# Shaping a minibinder against a DUF2190 family protein

A histidine marks this site on a DUF2190 family protein from Actinomycetes. It sits on a strand between a glutamate and an aspartate, with an arginine and several small or nonpolar side chains nearby.

Target sequence: MTAFRDGGYDTGVALTDLAAYVVVKRNSDDKVVLATAGTDAIVGVVEKPGKQDALVSYARVNGQGSFKVRTGAAVAKGDELTADAAGTAVVATPGDRVFGVARADAAEHDVVEYEKADRVAA

Starting minibinder, 89 residues: DYLQDLQDMLNYLDNNPNASVDEMLDMLDENEDYFDDEDVDFVTTILNNPMPEGKKRKEARRAMRSLAKRAIKKGGKRRRHRRRRRRRQ

The binder meets the site mainly through two helices. Helix 3 places Phe42 among the target's Val22, Arg70, Thr88 and His109, while helix 4 runs past the target's Glu108, His109 and Asp110. Both chains have an Arg70, so watch which is meant.

Each mutant carries substitutions in the binder and is compared with the incumbent, the best design so far. All structures and binding effects here are computed estimates that only experiments could confirm.

## Polar contacts along helices 3 and 4

After p.Ser66Asn, the binder is predicted to lose affinity relative to the starting design. Ser66, on helix 4, hydrogen-bonds to the target's His109 and the backbone of Glu108. Asparagine trades these bonds for one to the Glu108 side chain and still rests against His109. Its longer amide may fit this close approach less comfortably.

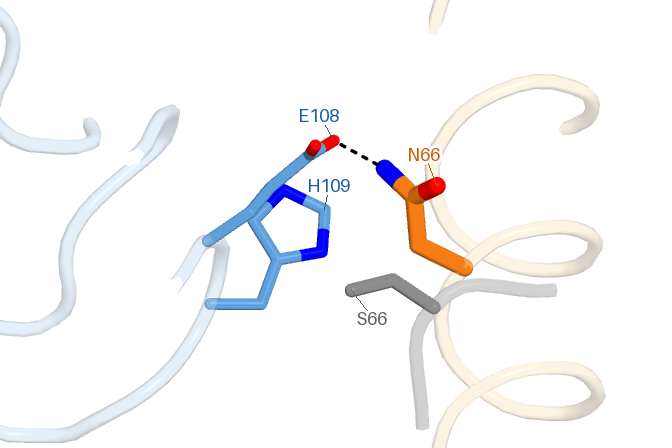
Binder p.Ser66Asn beside target Glu108 and His109, with the old side chain in gray, the new one in orange and target residues in blue. Dashes in these pictures mark polar contacts in a single prediction; only those that persist from model to model count as bonds in the text.

The p.Thr45Val variant shows poorer predicted binding. Thr45, on helix 3, packs against the target's Leu18 and hydrogen-bonds to the backbone of Ala19. Valine has nearly the same shape and touches target Asp17, Leu18 and Ala19, but it has no hydroxyl. The missing bond probably outweighs the extra packing, though the binder's Asp41 and Ile46 also lose contacts.

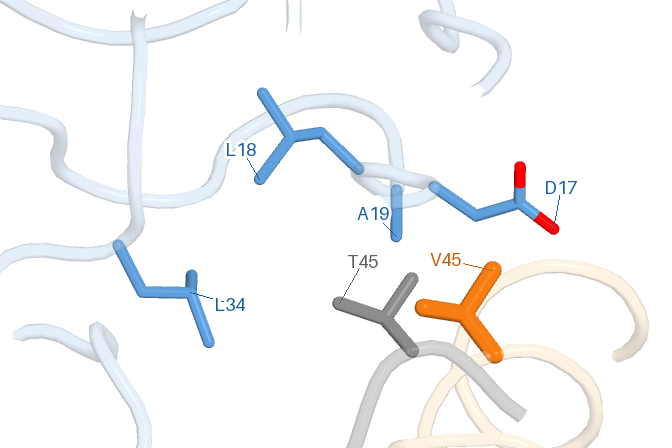
Binder p.Thr45Val among target Asp17, Leu18, Ala19 and Leu34.

For p.Glu59Ala with p.Arg70Ala, the model reports essentially unaltered binding, and the incumbent stays. On helix 4, position 59 all but leaves the target's Ala86, and position 70 gives up a salt bridge to Asp110 and a hydrogen bond to the His109 backbone. However, the binder's Arg70 also lay near the target's Arg70, so relief of that repulsion may offset the losses.

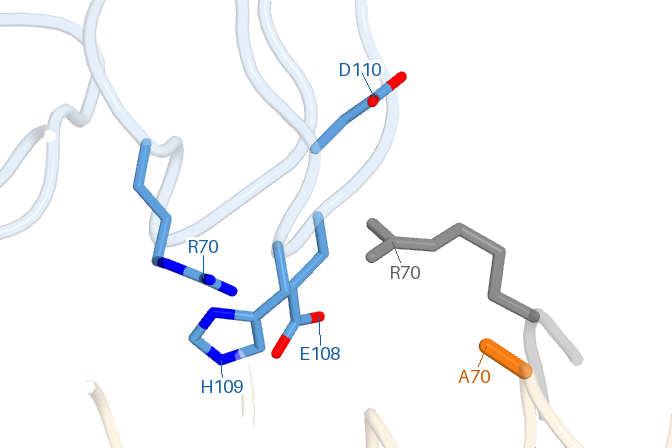
Binder p.Arg70Ala facing target Arg70, Glu108, His109 and Asp110.

With p.Glu59Asn alone, expected affinity falls below the incumbent's. The shorter side chain only grazes the target's Ala86, where glutamate packed. Alanine lost the same contact in the previous mutant without a net penalty, so contacts do not settle the cause. Asparagine's weak preference for helices could contribute.

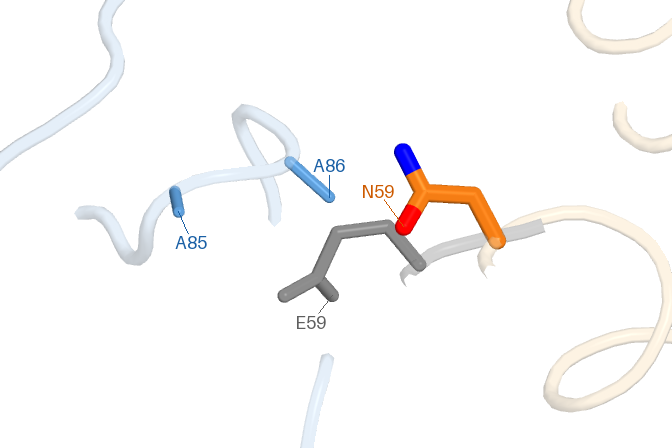
Binder p.Glu59Asn near target Ala85 and Ala86.

The variant combining p.Thr45Gln and p.Arg62Gln shows far poorer predicted binding, and the model cannot place it reliably on the target. In the incumbent, Thr45 bonds to the target's Ala19 backbone, while Arg62 on helix 4 bonds to the Gly72 backbone and forms a salt bridge with Glu108. Glutamine is longer than threonine and lacks arginine's charge, so either substitution could be responsible.

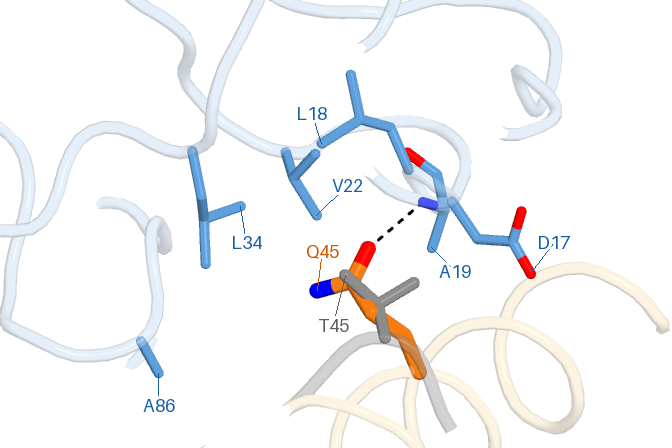
Binder p.Thr45Gln with target residues including Leu18, Ala19 and Leu34.

For p.Arg62Phe, the model reports severely impaired binding. Phenylalanine can supply neither the hydrogen bond to the target's Gly72 nor the charge that pairs with Glu108, and its ring merely brushes these residues and His109. The salt bridge from binder Arg70 to target Asp110 also disappears. This single substitution suggests that Arg62 helps hold helix 4 in position.

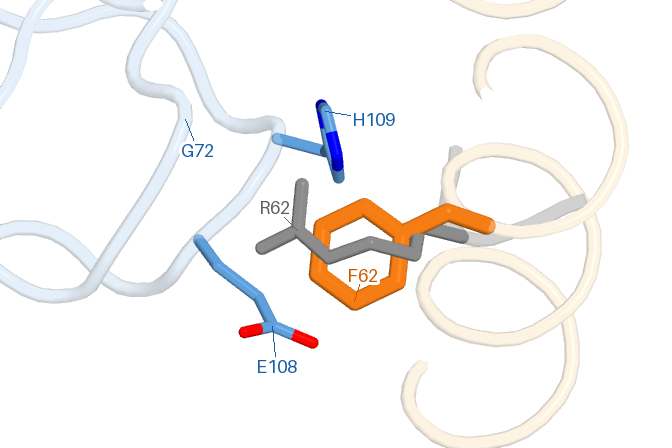
Binder p.Arg62Phe near target Gly72, Glu108 and His109.

After p.Ser66Thr, the binder is predicted to gain affinity, and this mutant becomes the incumbent. Threonine replaces serine's hydrogen bonds with one to the target's Glu108 side chain and packs against both Glu108 and His109. Asparagine made the same exchange of bonds and fared worse, so the benefit probably comes from threonine's compact shape and added packing.

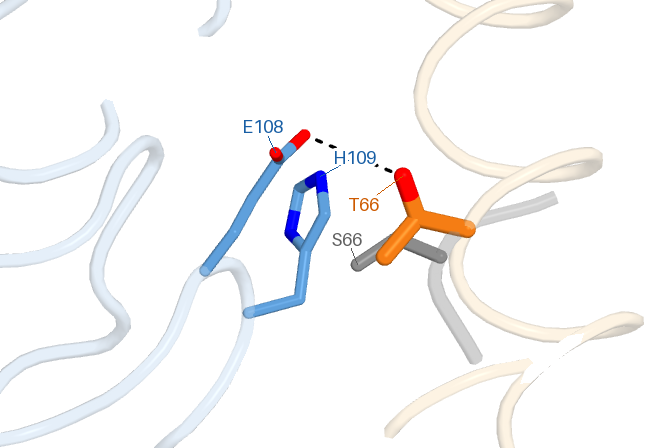
Binder p.Ser66Thr against target Glu108 and His109.

## The pocket beside Val22 and the charges on helix 4

The variant carrying p.Phe42Trp and p.Arg86Ser shows poorer predicted binding than the Thr66 incumbent. Tryptophan still packs on the target's Arg70, Thr88 and His109 but loses Val22. The binder's Thr66 shifts from Glu108 to His109, and its Glu38 loses a backbone hydrogen bond to target Arg70. Position 86, in the binder's tail, makes no lasting contact either way. An oversized ring is therefore the likelier cause, though the pair is not separated.

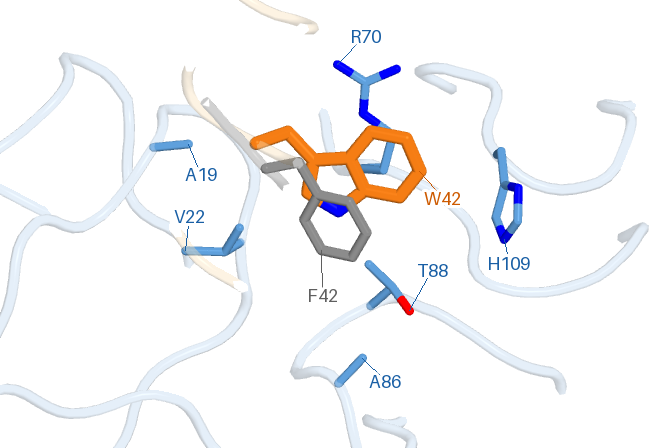
Binder p.Phe42Trp among target Val22, Arg70, Thr88 and His109.

For p.Phe42Arg with p.Arg86Phe, the model reports greatly impaired binding and finds no trustworthy arrangement of the complex. Arginine at position 42 would bring a positive charge into a partly nonpolar pocket that already includes the target's Arg70. That is a plausible reason for the drop, although the tail substitution may share the blame.

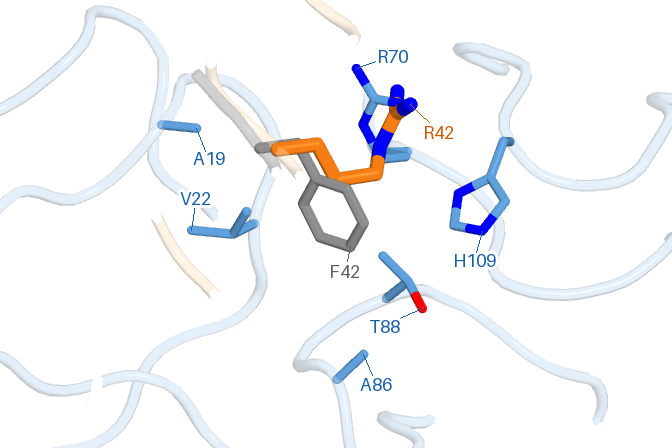
Binder p.Phe42Arg, laid onto the earlier design's pose, among target Val22, Arg70, Thr88 and His109.

After p.Glu59Arg and p.Arg70Lys, predicted affinity drops steeply and the binder's placement becomes uncertain. In the incumbent, Glu59 packs on the target's Ala85 and Ala86, while binder Arg70 engages His109 and Asp110. Alanines at both positions were tolerated earlier, so lost contacts alone seem an insufficient explanation. Reversing the charge at 59, on an already basic helix, may be disruptive, but the lysine cannot be excluded.

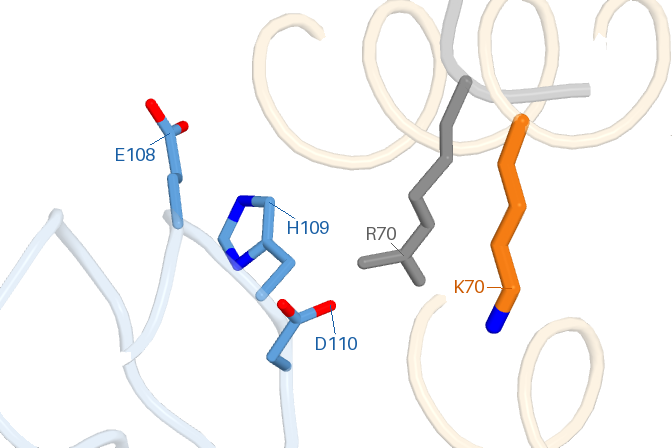
Binder p.Arg70Lys with target Glu108, His109 and Asp110.

## The rim and the supporting scaffold

The variant with p.Leu25Trp and p.Asn49Ser shows better predicted binding and takes over as the incumbent, retaining Thr66. Position 25, on helix 2, has no sustained target contact before or after. In the loop following helix 3, Asn49 packed on the target's Leu34, whereas serine just skims Thr16.

The new packing appears elsewhere. Binder Thr45 reaches target Leu34, Pro50 meets Leu15, and Leu67 meets His109, while Ile46 leaves Ala86. A smaller loop residue might let the binder settle differently, or tryptophan might adjust its helical bundle. Neither substitution can be credited alone.

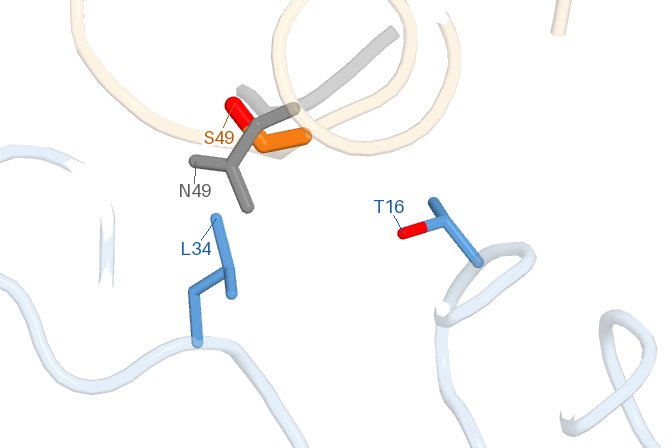
Binder p.Asn49Ser near target Thr16 and Leu34.

For p.Asn18Asp, the model reports practically unaltered binding, so the substitution is not kept. Neither side chain at this binder loop position holds a contact with the target. The added negative charge apparently lies too far from the site to matter.

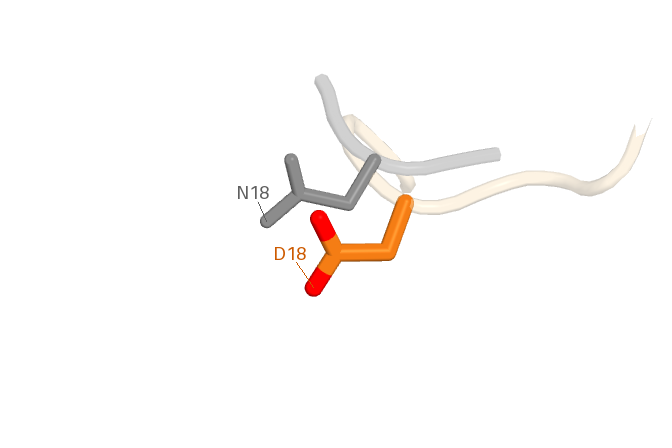
Binder p.Asn18Asp, with no target residue close enough to draw.

After p.Gly76Ala, the binder is expected to be roughly on a par with the incumbent, which remains in place. Alanine restricts the backbone more than glycine does, but this loop position beyond helix 4 stays clear of the target. The binder's Ile46 regains its contact with target Ala86 without an evident benefit.

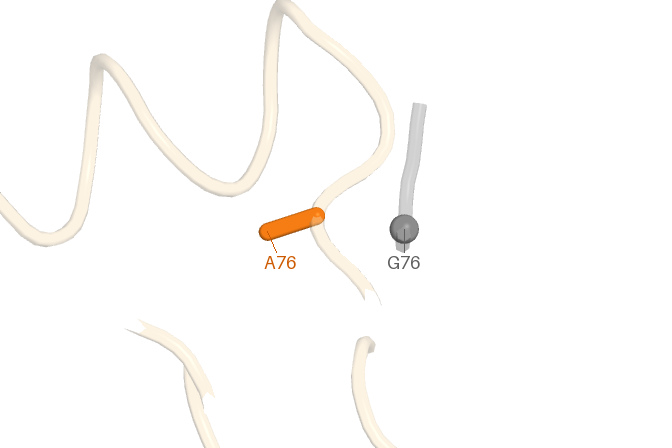
Binder p.Gly76Ala, with the old binder laid onto the new pose and no target residue near enough to draw.

## Position 42 and the binder's periphery

The p.Phe42Leu variant shows much poorer predicted binding. Leucine keeps contact with the target's Arg70 but loses Val22, Thr88 and His109, and the return of binder Ile46 to target Ala86 does not compensate. Being hydrophobic is apparently not enough here, as the pocket seems to need the reach and flat face of a ring.

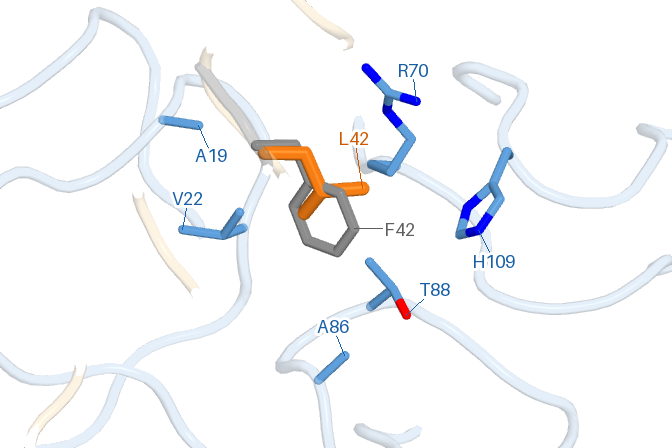
Binder p.Phe42Leu among target Val22, Arg70, Thr88 and His109.

For p.Phe42Tyr, the model reports little change in binding, and phenylalanine is retained. Tyrosine preserves the packing on target Val22, Arg70, Thr88 and His109 and adds a hydrogen bond to the Ala86 backbone. Binder Ile46 also touches Ala86 again, but Glu59 loses target Ala85, Leu67 loses His109, and Arg87 loses its bond to Gln52. These changes may cancel, a reminder that an extra hydrogen bond need not improve a design.

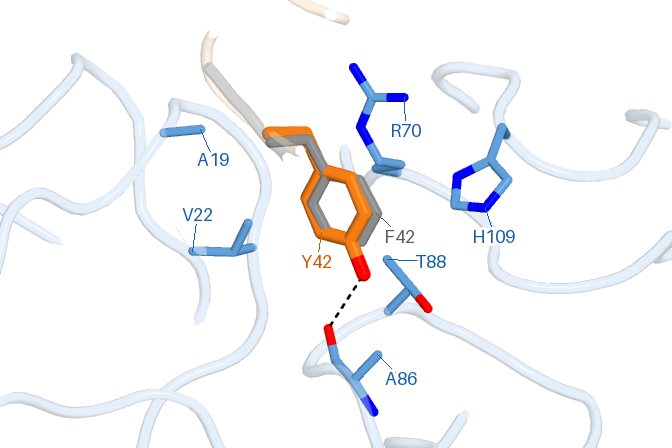
Binder p.Phe42Tyr with target Val22, Arg70, Ala86, Thr88 and His109.

After p.Leu3Glu and p.Lys55Thr, predicted affinity is about level with the incumbent's, and neither is carried forward. Position 3, on helix 1, stays out of the interface. Lys55, on helix 4, only grazes the target's Thr36 and Ala85, and threonine keeps a faint touch on Ala85. Binder Leu67 and Arg70 stop packing on target His109, and Arg87 releases Gln52, which suggests these contacts contribute little.

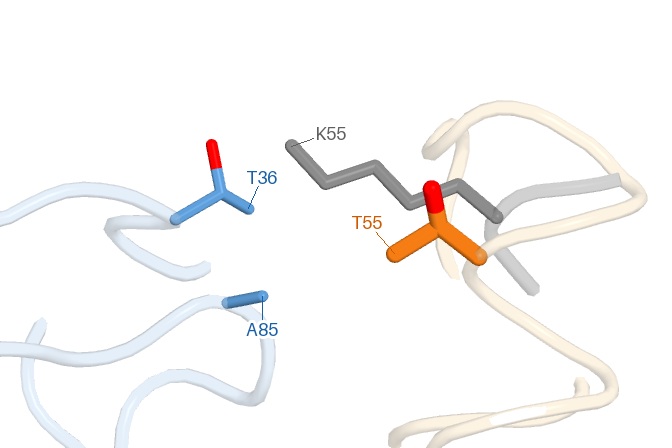
Binder p.Lys55Thr near target Thr36 and Ala85.

## The whole interface

The best design carries p.Leu25Trp, p.Asn49Ser and p.Ser66Thr. It is predicted to bind far better than the starting design, and its interface is modelled with confidence.

Final sequence: DYLQDLQDMLNYLDNNPNASVDEMWDMLDENEDYFDDEDVDFVTTILNSPMPEGKKRKEARRAMRTLAKRAIKKGGKRRRHRRRRRRRQ

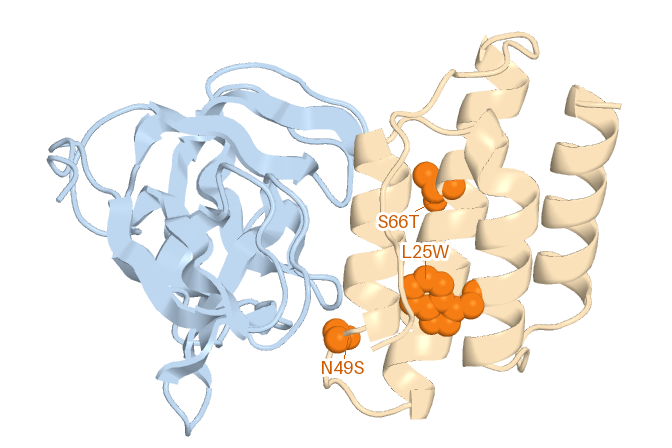
The final complex, with the target in pale blue, the binder in pale orange and the side chains that differ from the start as orange spheres.

On helix 3, the predictions favor phenylalanine or tyrosine at binder position 42, spanning the target's Val22, Arg70, Thr88 and His109. They also favor threonine at 45, whose hydroxyl can bond to the target's Ala19 backbone. The binder's Asp39 pairs with target Arg70 in both the starting and final designs, though its importance is untested.

On helix 4, they favor arginine at 62, which in the final model reaches the target's Gly72 backbone, Asp84 and Glu108. At 66 they favor a compact threonine that bonds to Glu108 and packs on His109. Away from these anchors, Trp25 and Ser49 are favored as a pair.

The predictions argue against leucine at 42, valine at 45, phenylalanine at 62 and asparagine at 59 or 66. Tryptophan or arginine at 42, glutamines at 45 and 62, and Arg59 with Lys70 are also suspect, although they appear only in double mutants. Overall, the modelled target prefers a well-fitted aromatic ring, flanked by small hydroxyl-bearing side chains and an arginine directed at its acidic residues.